Binder design against a pyridoxamine 5'-phosphate oxidase domain protein

The target was a pyridoxamine 5'-phosphate oxidase N-terminal domain-containing protein from the Terrabacteria group.

Target sequence: MAKMAEEVIKAIGEYKPALVATADKNGMPNVSLKGSLRLLDDERVVFVNLRSPRTVKNLQENPFISATAFDPATRKGWRVWGKAEIVTSGALFEKFKKEYAERGTINHVIIINVDEALAF

Starting minibinder sequence: SKEVLIRKIKRAIVFLKVLIRNPEVPEKDKRRARSLLKKLQEKLEKVKKQEEVGEKEEKEIEKIIDKAYKLVDDDNSVFIQDFLYQMIKEAYQ

Computed backbone of the complex, before any changes:
């Protein structure tokens, strides 16, 4: 894992929603919007699974993940690359389960352990 | 800054409008989206009239924006295309 630069941390807070890319064990890709994606700390980003069965299936087989968001008007944004950790219990999971209770039951919280990041 | 906040509000408004018109989005989520859209439209007009926006008001607006984006965490790629298209149109103003 690598600590994200301050400019990346700021950008992740400013530019949403994020596009998230995953792939299965054979390399078949998937891209989707993750509106819950946000900074967890200076090395990690987090999002939840509400209706993302392909994303979760991919990450169970292949932990590599990338995410991005940007504003086309200014062409500013961010990118991260890392490895996913699927969380199904514990304090962090229960916090998100409560946050999303009115939307439905979440079964997974996805942590991205960041290997590389940039702001542009 | 005020200009950054206005862009963030406008982006969330585009997102909510796309969500509301998507036939695959549950009606419960569309009702939530319509409520948030009304709030953000009101906030946008208020912010445009102000010279500056206070820290408390900015945090309140950002909480509404966060609620809007939390309505989508799914694998629906058709939604991505519509959202990106509308964001590009907004950028041509």
């Amino acid at each position: 894992m690598a600590k994200m630069a301050e400019e990346v941390i700021k950008a992740i807070g400013e530019y949403k929603p994020a596009l998230v890319a995953t792939a299965d064990k054979n390399g078949m890709p998937n891209v989707s919007l993750k509106g819950s994606l946000r900074l967890l700390d200076d090395e990690r980003v987090v999002f939840v699974n509400l209706r993302s069965p392909r994303t979760v299936k991919n990450l169970q087989e292949n932990p590599f993940i990338s995410a991005t968001a940007f504003d086309p008007a200014t062409r500013k944004g961010w990118r991260v690359w890392g490895k996913a950790e699927i969380v199904t219990s514990g304090a962090l999971f229960e916090k998100f389960k409560k946050e999303y209770a009115e939307r439905g039951t979440i079964n997974h919280v996805i942590i991205i352990n960041v290997d590389e990041a940039l702001a542009f | 800054s005020k200009e950054v906040l206005i862009r963030k509000i406008k982006r969330a408004i585009v997102f909510l409008k796309v969500l509301i018109r998507n036939p695959e989005v549950p009606e419960k989520d569309k009702r939530r989206a319509r409520s948030l859209l009304k709030k953000l439209q009101e906030k946008l007009e208020k912010v445009k009239k102000q010279e500056e926006v206070g820290e408390k008001e900015e945090k309140e607006i950002e909480k509404i924006i966060d609620k809007a984006y939390k309505l989508v965490d799914d694998d629906n790629s058709v939604f991505i295309q519509d959202f990106l298209y509308q964001m590009i149109k907004e950028a041509y103003q």

All structures and binding effects described here were computed, and none were measured.

The first step made the binder swaps Asp73Asn + Phe83Val, and predicted affinity decreased. Asp73, in a binder loop, had nestled against target Lys34, Ser36 and Leu50. Asn kept hydrogen bonds to target Ser36 and Ser52 but lost that packing, while the smaller Val83 in helix 4 no longer reached target Pro17. Either loss could have mattered, and the starting design remained the current lead.

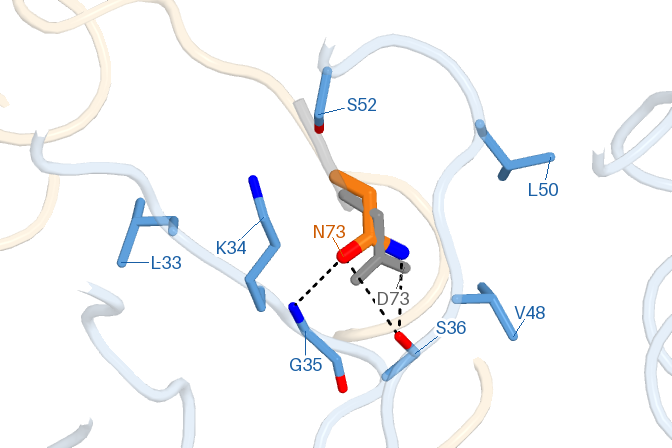
Asp73Asn near target Lys34, Ser36 and Ser52, with the old side chain gray, the new one orange and target residues blue. In every panel, a dashed line is a polar contact in that particular model; some don't hold up in repeat predictions, and the text doesn't count them.

Arg32Glu + Ala91Ser left predicted affinity about the same. The swap in helix 2 removed a positive charge beside target Arg103 but also a hydrogen bond to the backbone of target Glu102, effects that may have cancelled. Ser91 in helix 4 kept target Ala73 and let go of Pro72. Neither swap was kept.

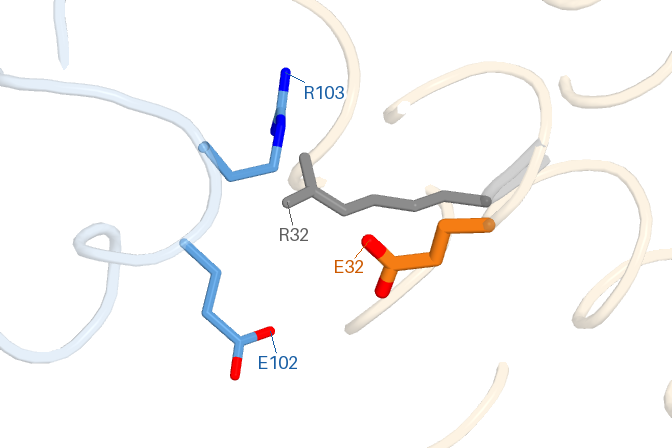
Arg32Glu beside target Glu102 and Arg103.

Asp74Thr + Tyr92Asn was predicted to stabilize the complex and became the current lead. Loop position 74 traded a salt bridge with target Arg51 for a backbone-to-backbone hydrogen bond with target Leu33, and binder Asp73 settled against that arginine. Thinning out three consecutive aspartates may have helped the loop seat. Position 92 made no lasting contact before or after, though its contribution was not isolated.

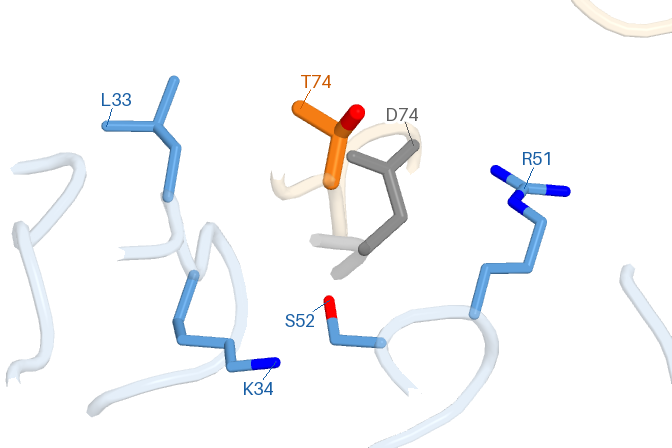
Asp74Thr with target Leu33, Lys34, Arg51 and Ser52.

With Tyr69Asp + Asp73Trp, predicted affinity decreased sharply. Tyr69 in helix 3 had rested on target Lys16, Pro17 and Gly35, all of which Asp abandoned. Trp73 gave up the salt bridge to target Lys34 and hydrogen bonds to target Leu50, Arg51 and Ser52, lying instead on target Pro17, Leu33 and Gly35. The binder shifted, perhaps because the indole could not fit the aspartate's polar site.

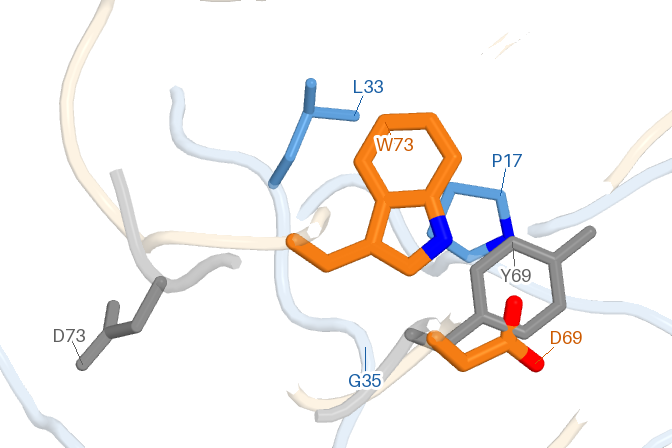
Tyr69Asp + Asp73Trp near target Pro17, Leu33 and Gly35, with the old binder laid onto the new pose.

The next step, Lys8Arg + Thr74Ser, made little predicted difference and was set aside. Arg8 in helix 1 only grazed target Gly13 and Glu14. Ser74 preserved the backbone bond to target Leu33 and added one to target Ser52, suggesting that the threonine methyl was dispensable.

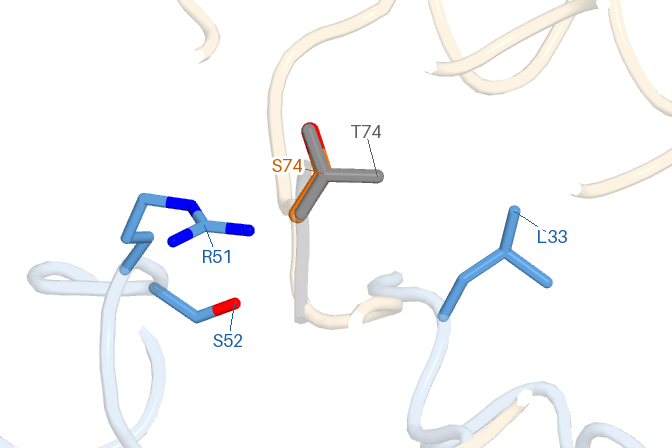
Thr74Ser with target Leu33, Arg51 and Ser52.

Lys8Tyr + Asp29Glu was predicted to destabilize the complex. Tyr8 gained a hydrogen bond to target Glu14, and Glu29 in helix 2 kept the salt bridge to target Arg51, so the local contacts did not explain the result. Farther away, binder Phe79 and Ile88 came off target Leu33 and Pro72, respectively.

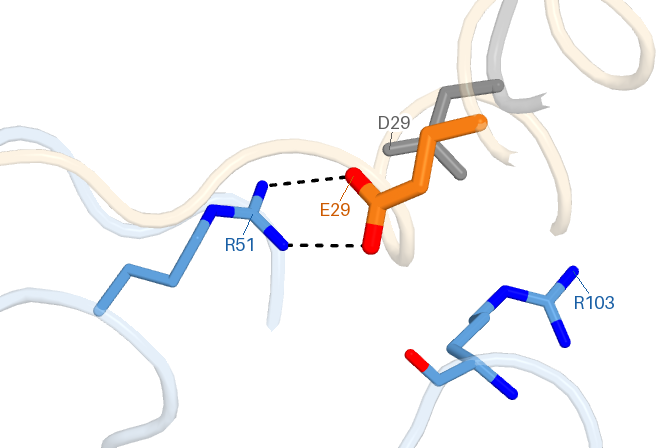
Asp29Glu beside target Arg51 and Arg103.

Predicted affinity decreased with Arg11Asn + Asp73Gln. In helix 1, Asn11 offered a hydrogen bond to target Asp71 where Arg had formed a salt bridge. Gln73 still lay against target Lys34 but had no charge to pair with it, and its hydrogen bonding moved to target Ser36. Two charge pairs thus disappeared together.

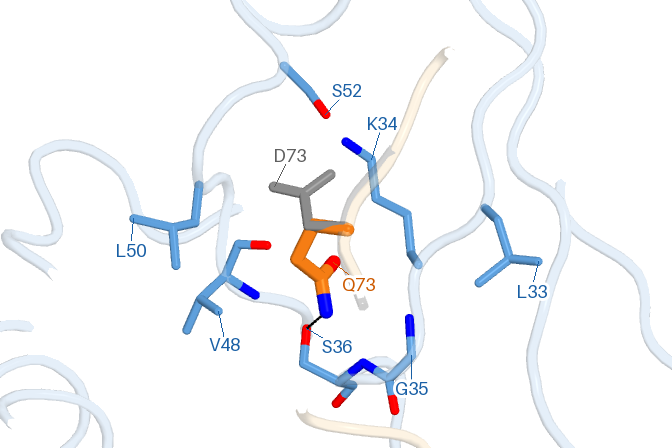
Asp73Gln among target Lys34, Ser36, Leu50 and Ser52.

Arg11Lys + Asp75Leu lowered predicted affinity. Lys11 formed salt bridges with target Glu14 and Asp71, but Leu75 lost the loop's contact with target Ser32, and binder Asp73 parted from target Lys34. A hydrophobic side chain in these polar surroundings may have unsettled the loop.

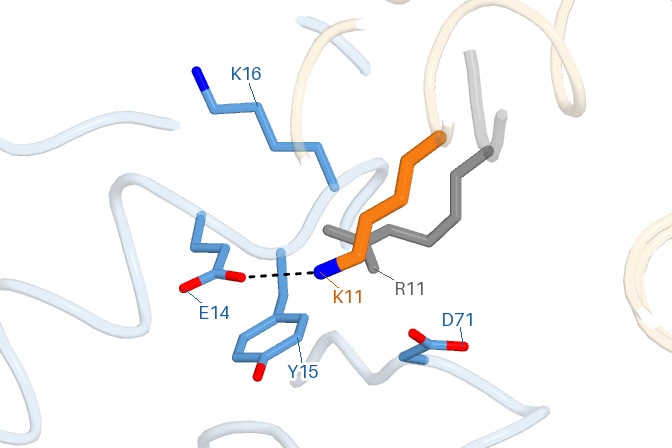
Arg11Lys with target Glu14, Tyr15, Lys16 and Asp71.

For Asp73Arg + Ile80Val, the prediction was a less stable complex. Arg73 lost the aspartate's bonds and placed a positive charge near target Arg51, a likely repulsion. The loop's backbone bonds to target Leu33 and Gly35 also broke. In helix 4, the shorter Val80 held target Leu33 but not Ser32.

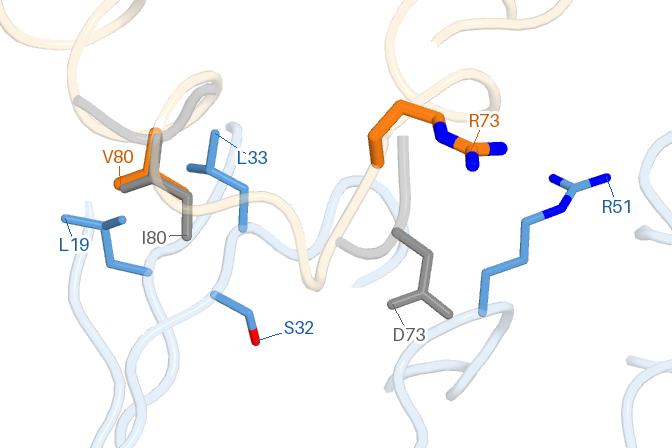
Asp73Arg + Ile80Val near target Ser32, Leu33 and Arg51, with the old binder laid onto the new pose.

Asp73Gly + Ile80Met decreased predicted affinity. Without a side chain, Gly73 merely brushed the site that Asp had occupied. Met80 kept the isoleucine's contacts and added target Val31, making the missing carboxylate the likelier cause.

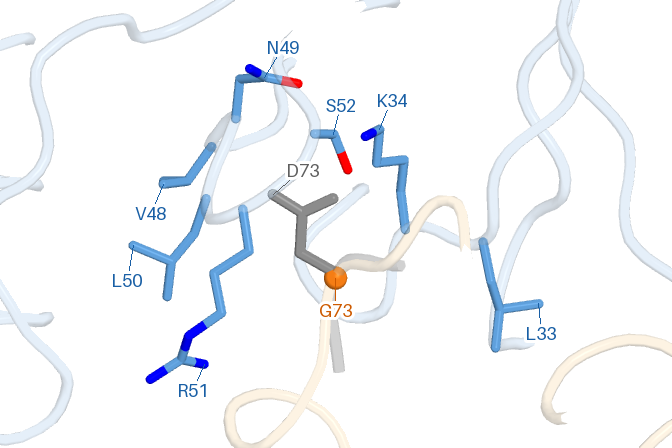
Asp73Gly among target Lys34, Leu50, Arg51 and Ser52.

Asp75Pro + Phe83Arg was predicted to destabilize the complex greatly. No reliable binding arrangement emerged, so the new contacts could not be read. Proline may have distorted the loop beside target Ser32, and arginine brought a charge to where an aromatic ring had covered target Pro17.

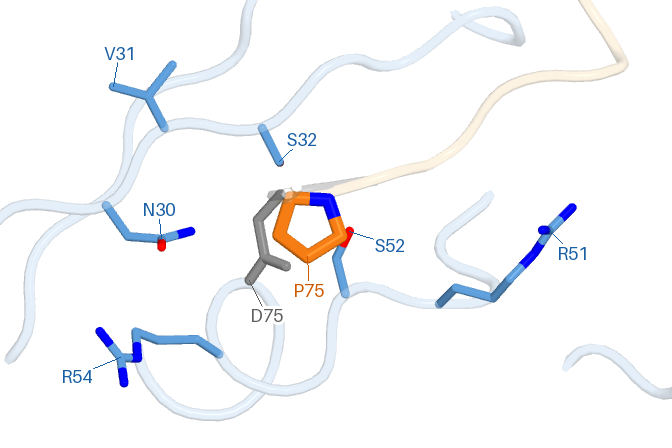
Asp75Pro with target Asn30, Ser32, Ser52 and Arg54.

After Asp29Gly + Met87Leu, predicted affinity fell. Gly29 lost the salt bridge to target Arg51, whereas Leu87 in helix 4 still sat on target Pro72. The missing charge pair, or glycine's tendency to loosen a helix, could account for the decrease.

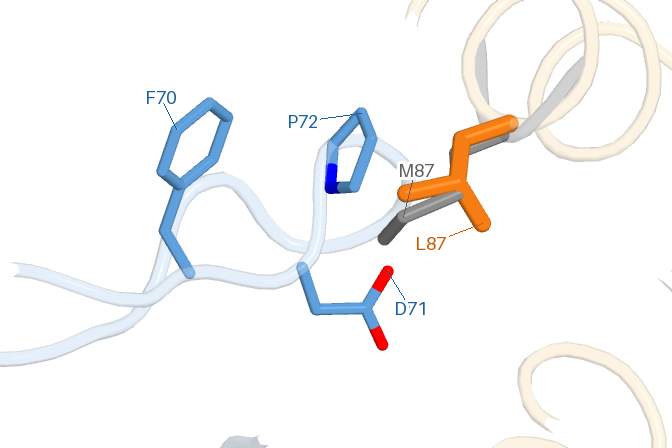
Met87Leu beside target Phe70, Asp71 and Pro72.

Arg11His + Asp75Leu was predicted to destabilize the complex. His11 bonded to the backbone of target Lys16 but lost the salt bridge to target Asp71, and Leu75 only skimmed target Arg51. As in the earlier Leu75 variant, binder Val72 lost its backbone bond to target Gly35, again suggesting a disturbed loop.

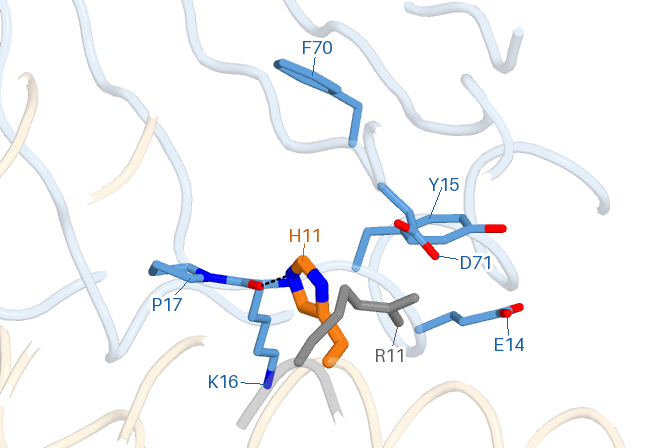
Arg11His with target Glu14, Lys16 and Asp71.

Predicted affinity held about steady with Ile80Val + Phe83Trp, and the current lead stayed. Val80 lost target Ser32, while the larger Trp83 spanned target Pro17 and Leu33. This face of helix 4 seemed to accept hydrophobic side chains of different sizes, although the swaps may have offset each other.

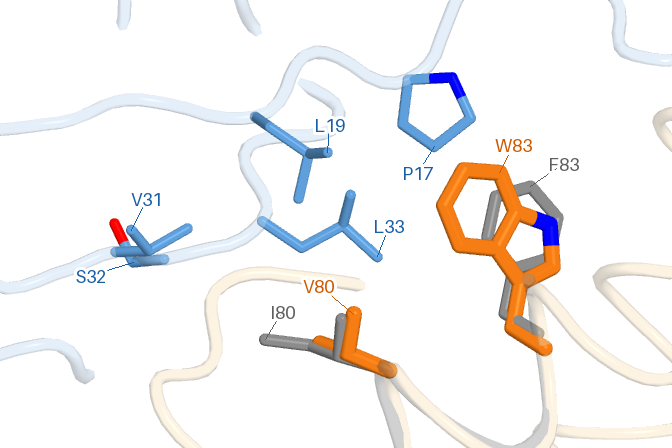
Ile80Val + Phe83Trp near target Pro17, Ser32 and Leu33.

Leu71Val + Asp73Glu brought a decrease in predicted affinity. Val71, at the end of helix 3, drew back from target Arg103. Glu73 preserved the charge but bonded to target Gly35 and Ser36 instead of Leu50, Arg51 and Ser52, and formed no salt bridge with target Lys34. Side-chain length probably mattered here along with charge.

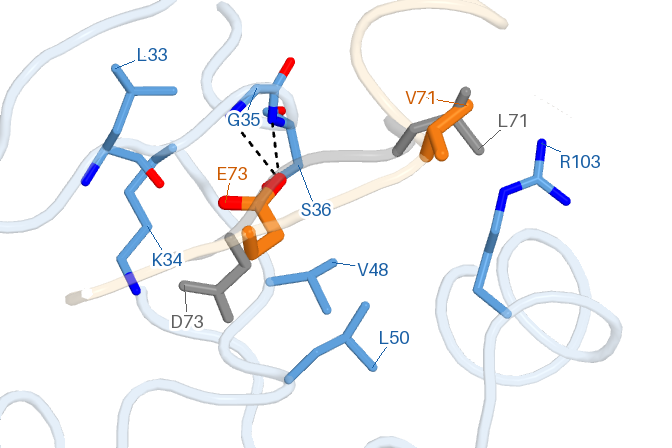
Leu71Val + Asp73Glu with target Lys34, Gly35, Ser36 and Arg103.

Arg11Gln + Ile80Met had essentially no effect on predicted affinity and was not carried forward. Gln11 replaced the salt bridge to target Asp71 with a hydrogen bond, and Met80 again reached target Val31. Either that salt bridge was worth little or the added packing made up for it.

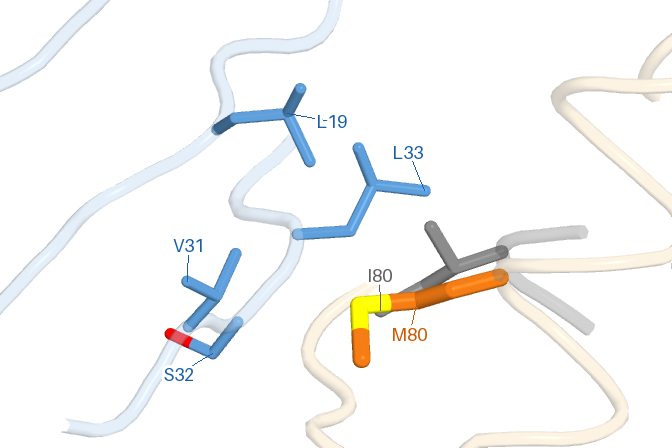
Ile80Met beside target Leu19, Val31, Ser32 and Leu33.

With Arg7Val + Thr74Gln, the complex was predicted to be less stable. Val7 in helix 1 gave up only glancing contacts, and Gln74 retained the backbone bond to target Leu33. Binder Lys8 and Arg11 lost packing against target Glu14 and Asp71, respectively, but other contacts formed, leaving the cause unclear.

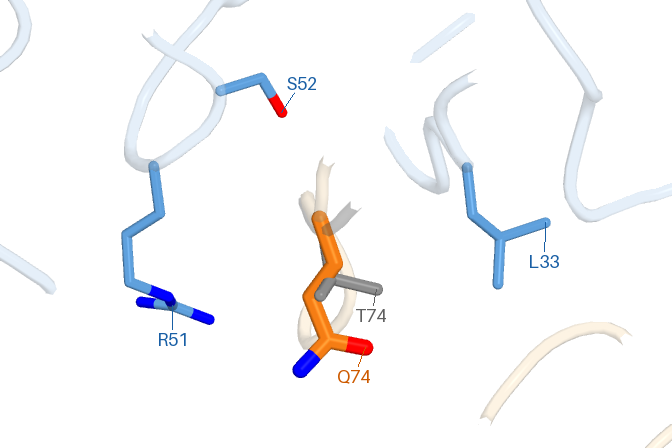
Thr74Gln with target Leu33, Arg51 and Ser52.

Predicted affinity increased with Lys43Arg + Asp75Glu, which became the current lead. Asp75 had only leaned on target Ser32. The longer Glu hydrogen-bonded to target Asn30 and Thr55 and to the backbone of target Arg54 and Thr55, at the start of a helix, where free amides typically welcome a carboxylate. Position 43 in helix 2 made no lasting contact either way, so Glu75 was the more plausible source of the gain.

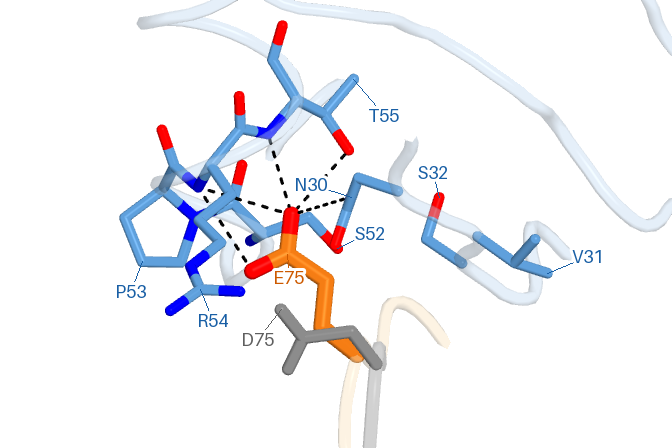
Asp75Glu among target Asn30, Ser32, Ser52, Arg54 and Thr55.

Arg32Val + Phe79Val was predicted to stabilize the complex, and both swaps were kept. Arg32 had hardly reached target Glu102, whereas Val packed against it and target Arg103 without bringing a like charge near the latter. Binder Pro26 and Lys28 also gained contacts with target Arg51 and Arg103, respectively. Val79 in helix 4 lost its hold on target Leu33. Closer seating of helix 2 may have outweighed that loss, but neither swap was tried alone.

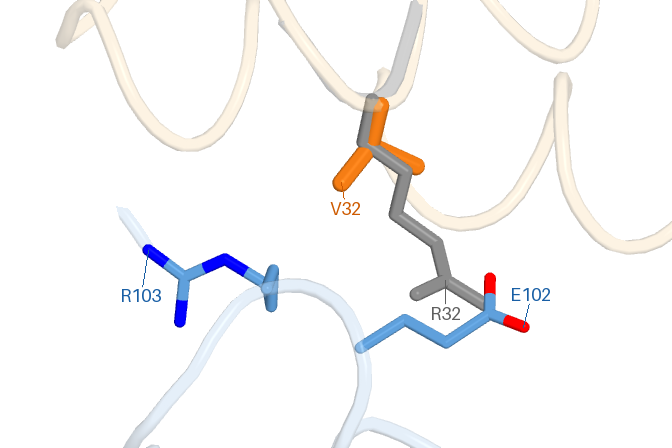
Arg32Val beside target Glu102 and Arg103, with the old binder laid onto the new pose.

That design was the best overall, carrying Arg32Val + Lys43Arg + Asp74Thr + Asp75Glu + Phe79Val + Tyr92Asn. Its predicted affinity was far above that of the starting design, and its interface was modelled with confidence.

Final sequence: SKEVLIRKIKRAIVFLKVLIRNPEVPEKDKRVARSLLKKLQERLEKVKKQEEVGEKEEKEIEKIIDKAYKLVDTENSVVIQDFLYQMIKEANQ

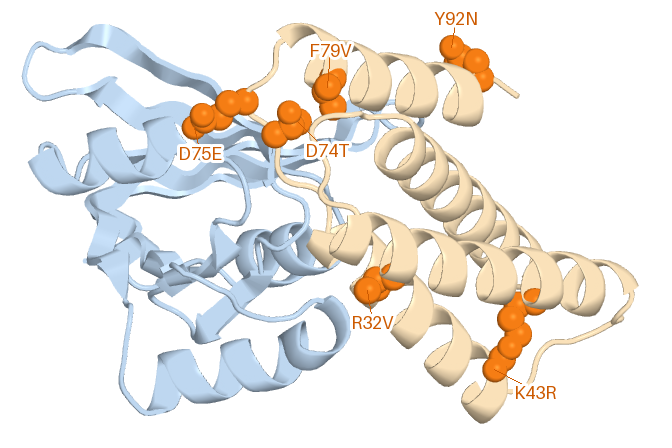
The final complex, with the target pale blue, the binder pale orange and side chains that differ from the start as orange spheres.

Against this target, the predictions favor a binder loop at positions 72 to 75 with two precisely placed acids. Asp73 pairs with target Lys34 and bonds to the target stretch from Leu50 to Ser52. Every design replacing it fared worse, even with Glu, though each carried a second swap. Position 75 favors Glu, long enough to reach target Arg54 and Thr55. Between the acids, a small neutral Thr or Ser suits position 74, whose backbone bonds to target Leu33.

Around the loop, the predictions favor Asp29 facing target Arg51, a compact Val32 against target Glu102 and Arg103, and hydrophobic residues at binder positions 80, 83 and 87 over target Leu33, Pro17 and Pro72. Tyr69 appears worth retaining, while Arg11 can give way to Gln, at least alongside Met80. With the caution that all swaps came in pairs, the predictions argue against bulk or positive charge at 73, Leu or Pro at 75, Gly at 29 and Arg at 83.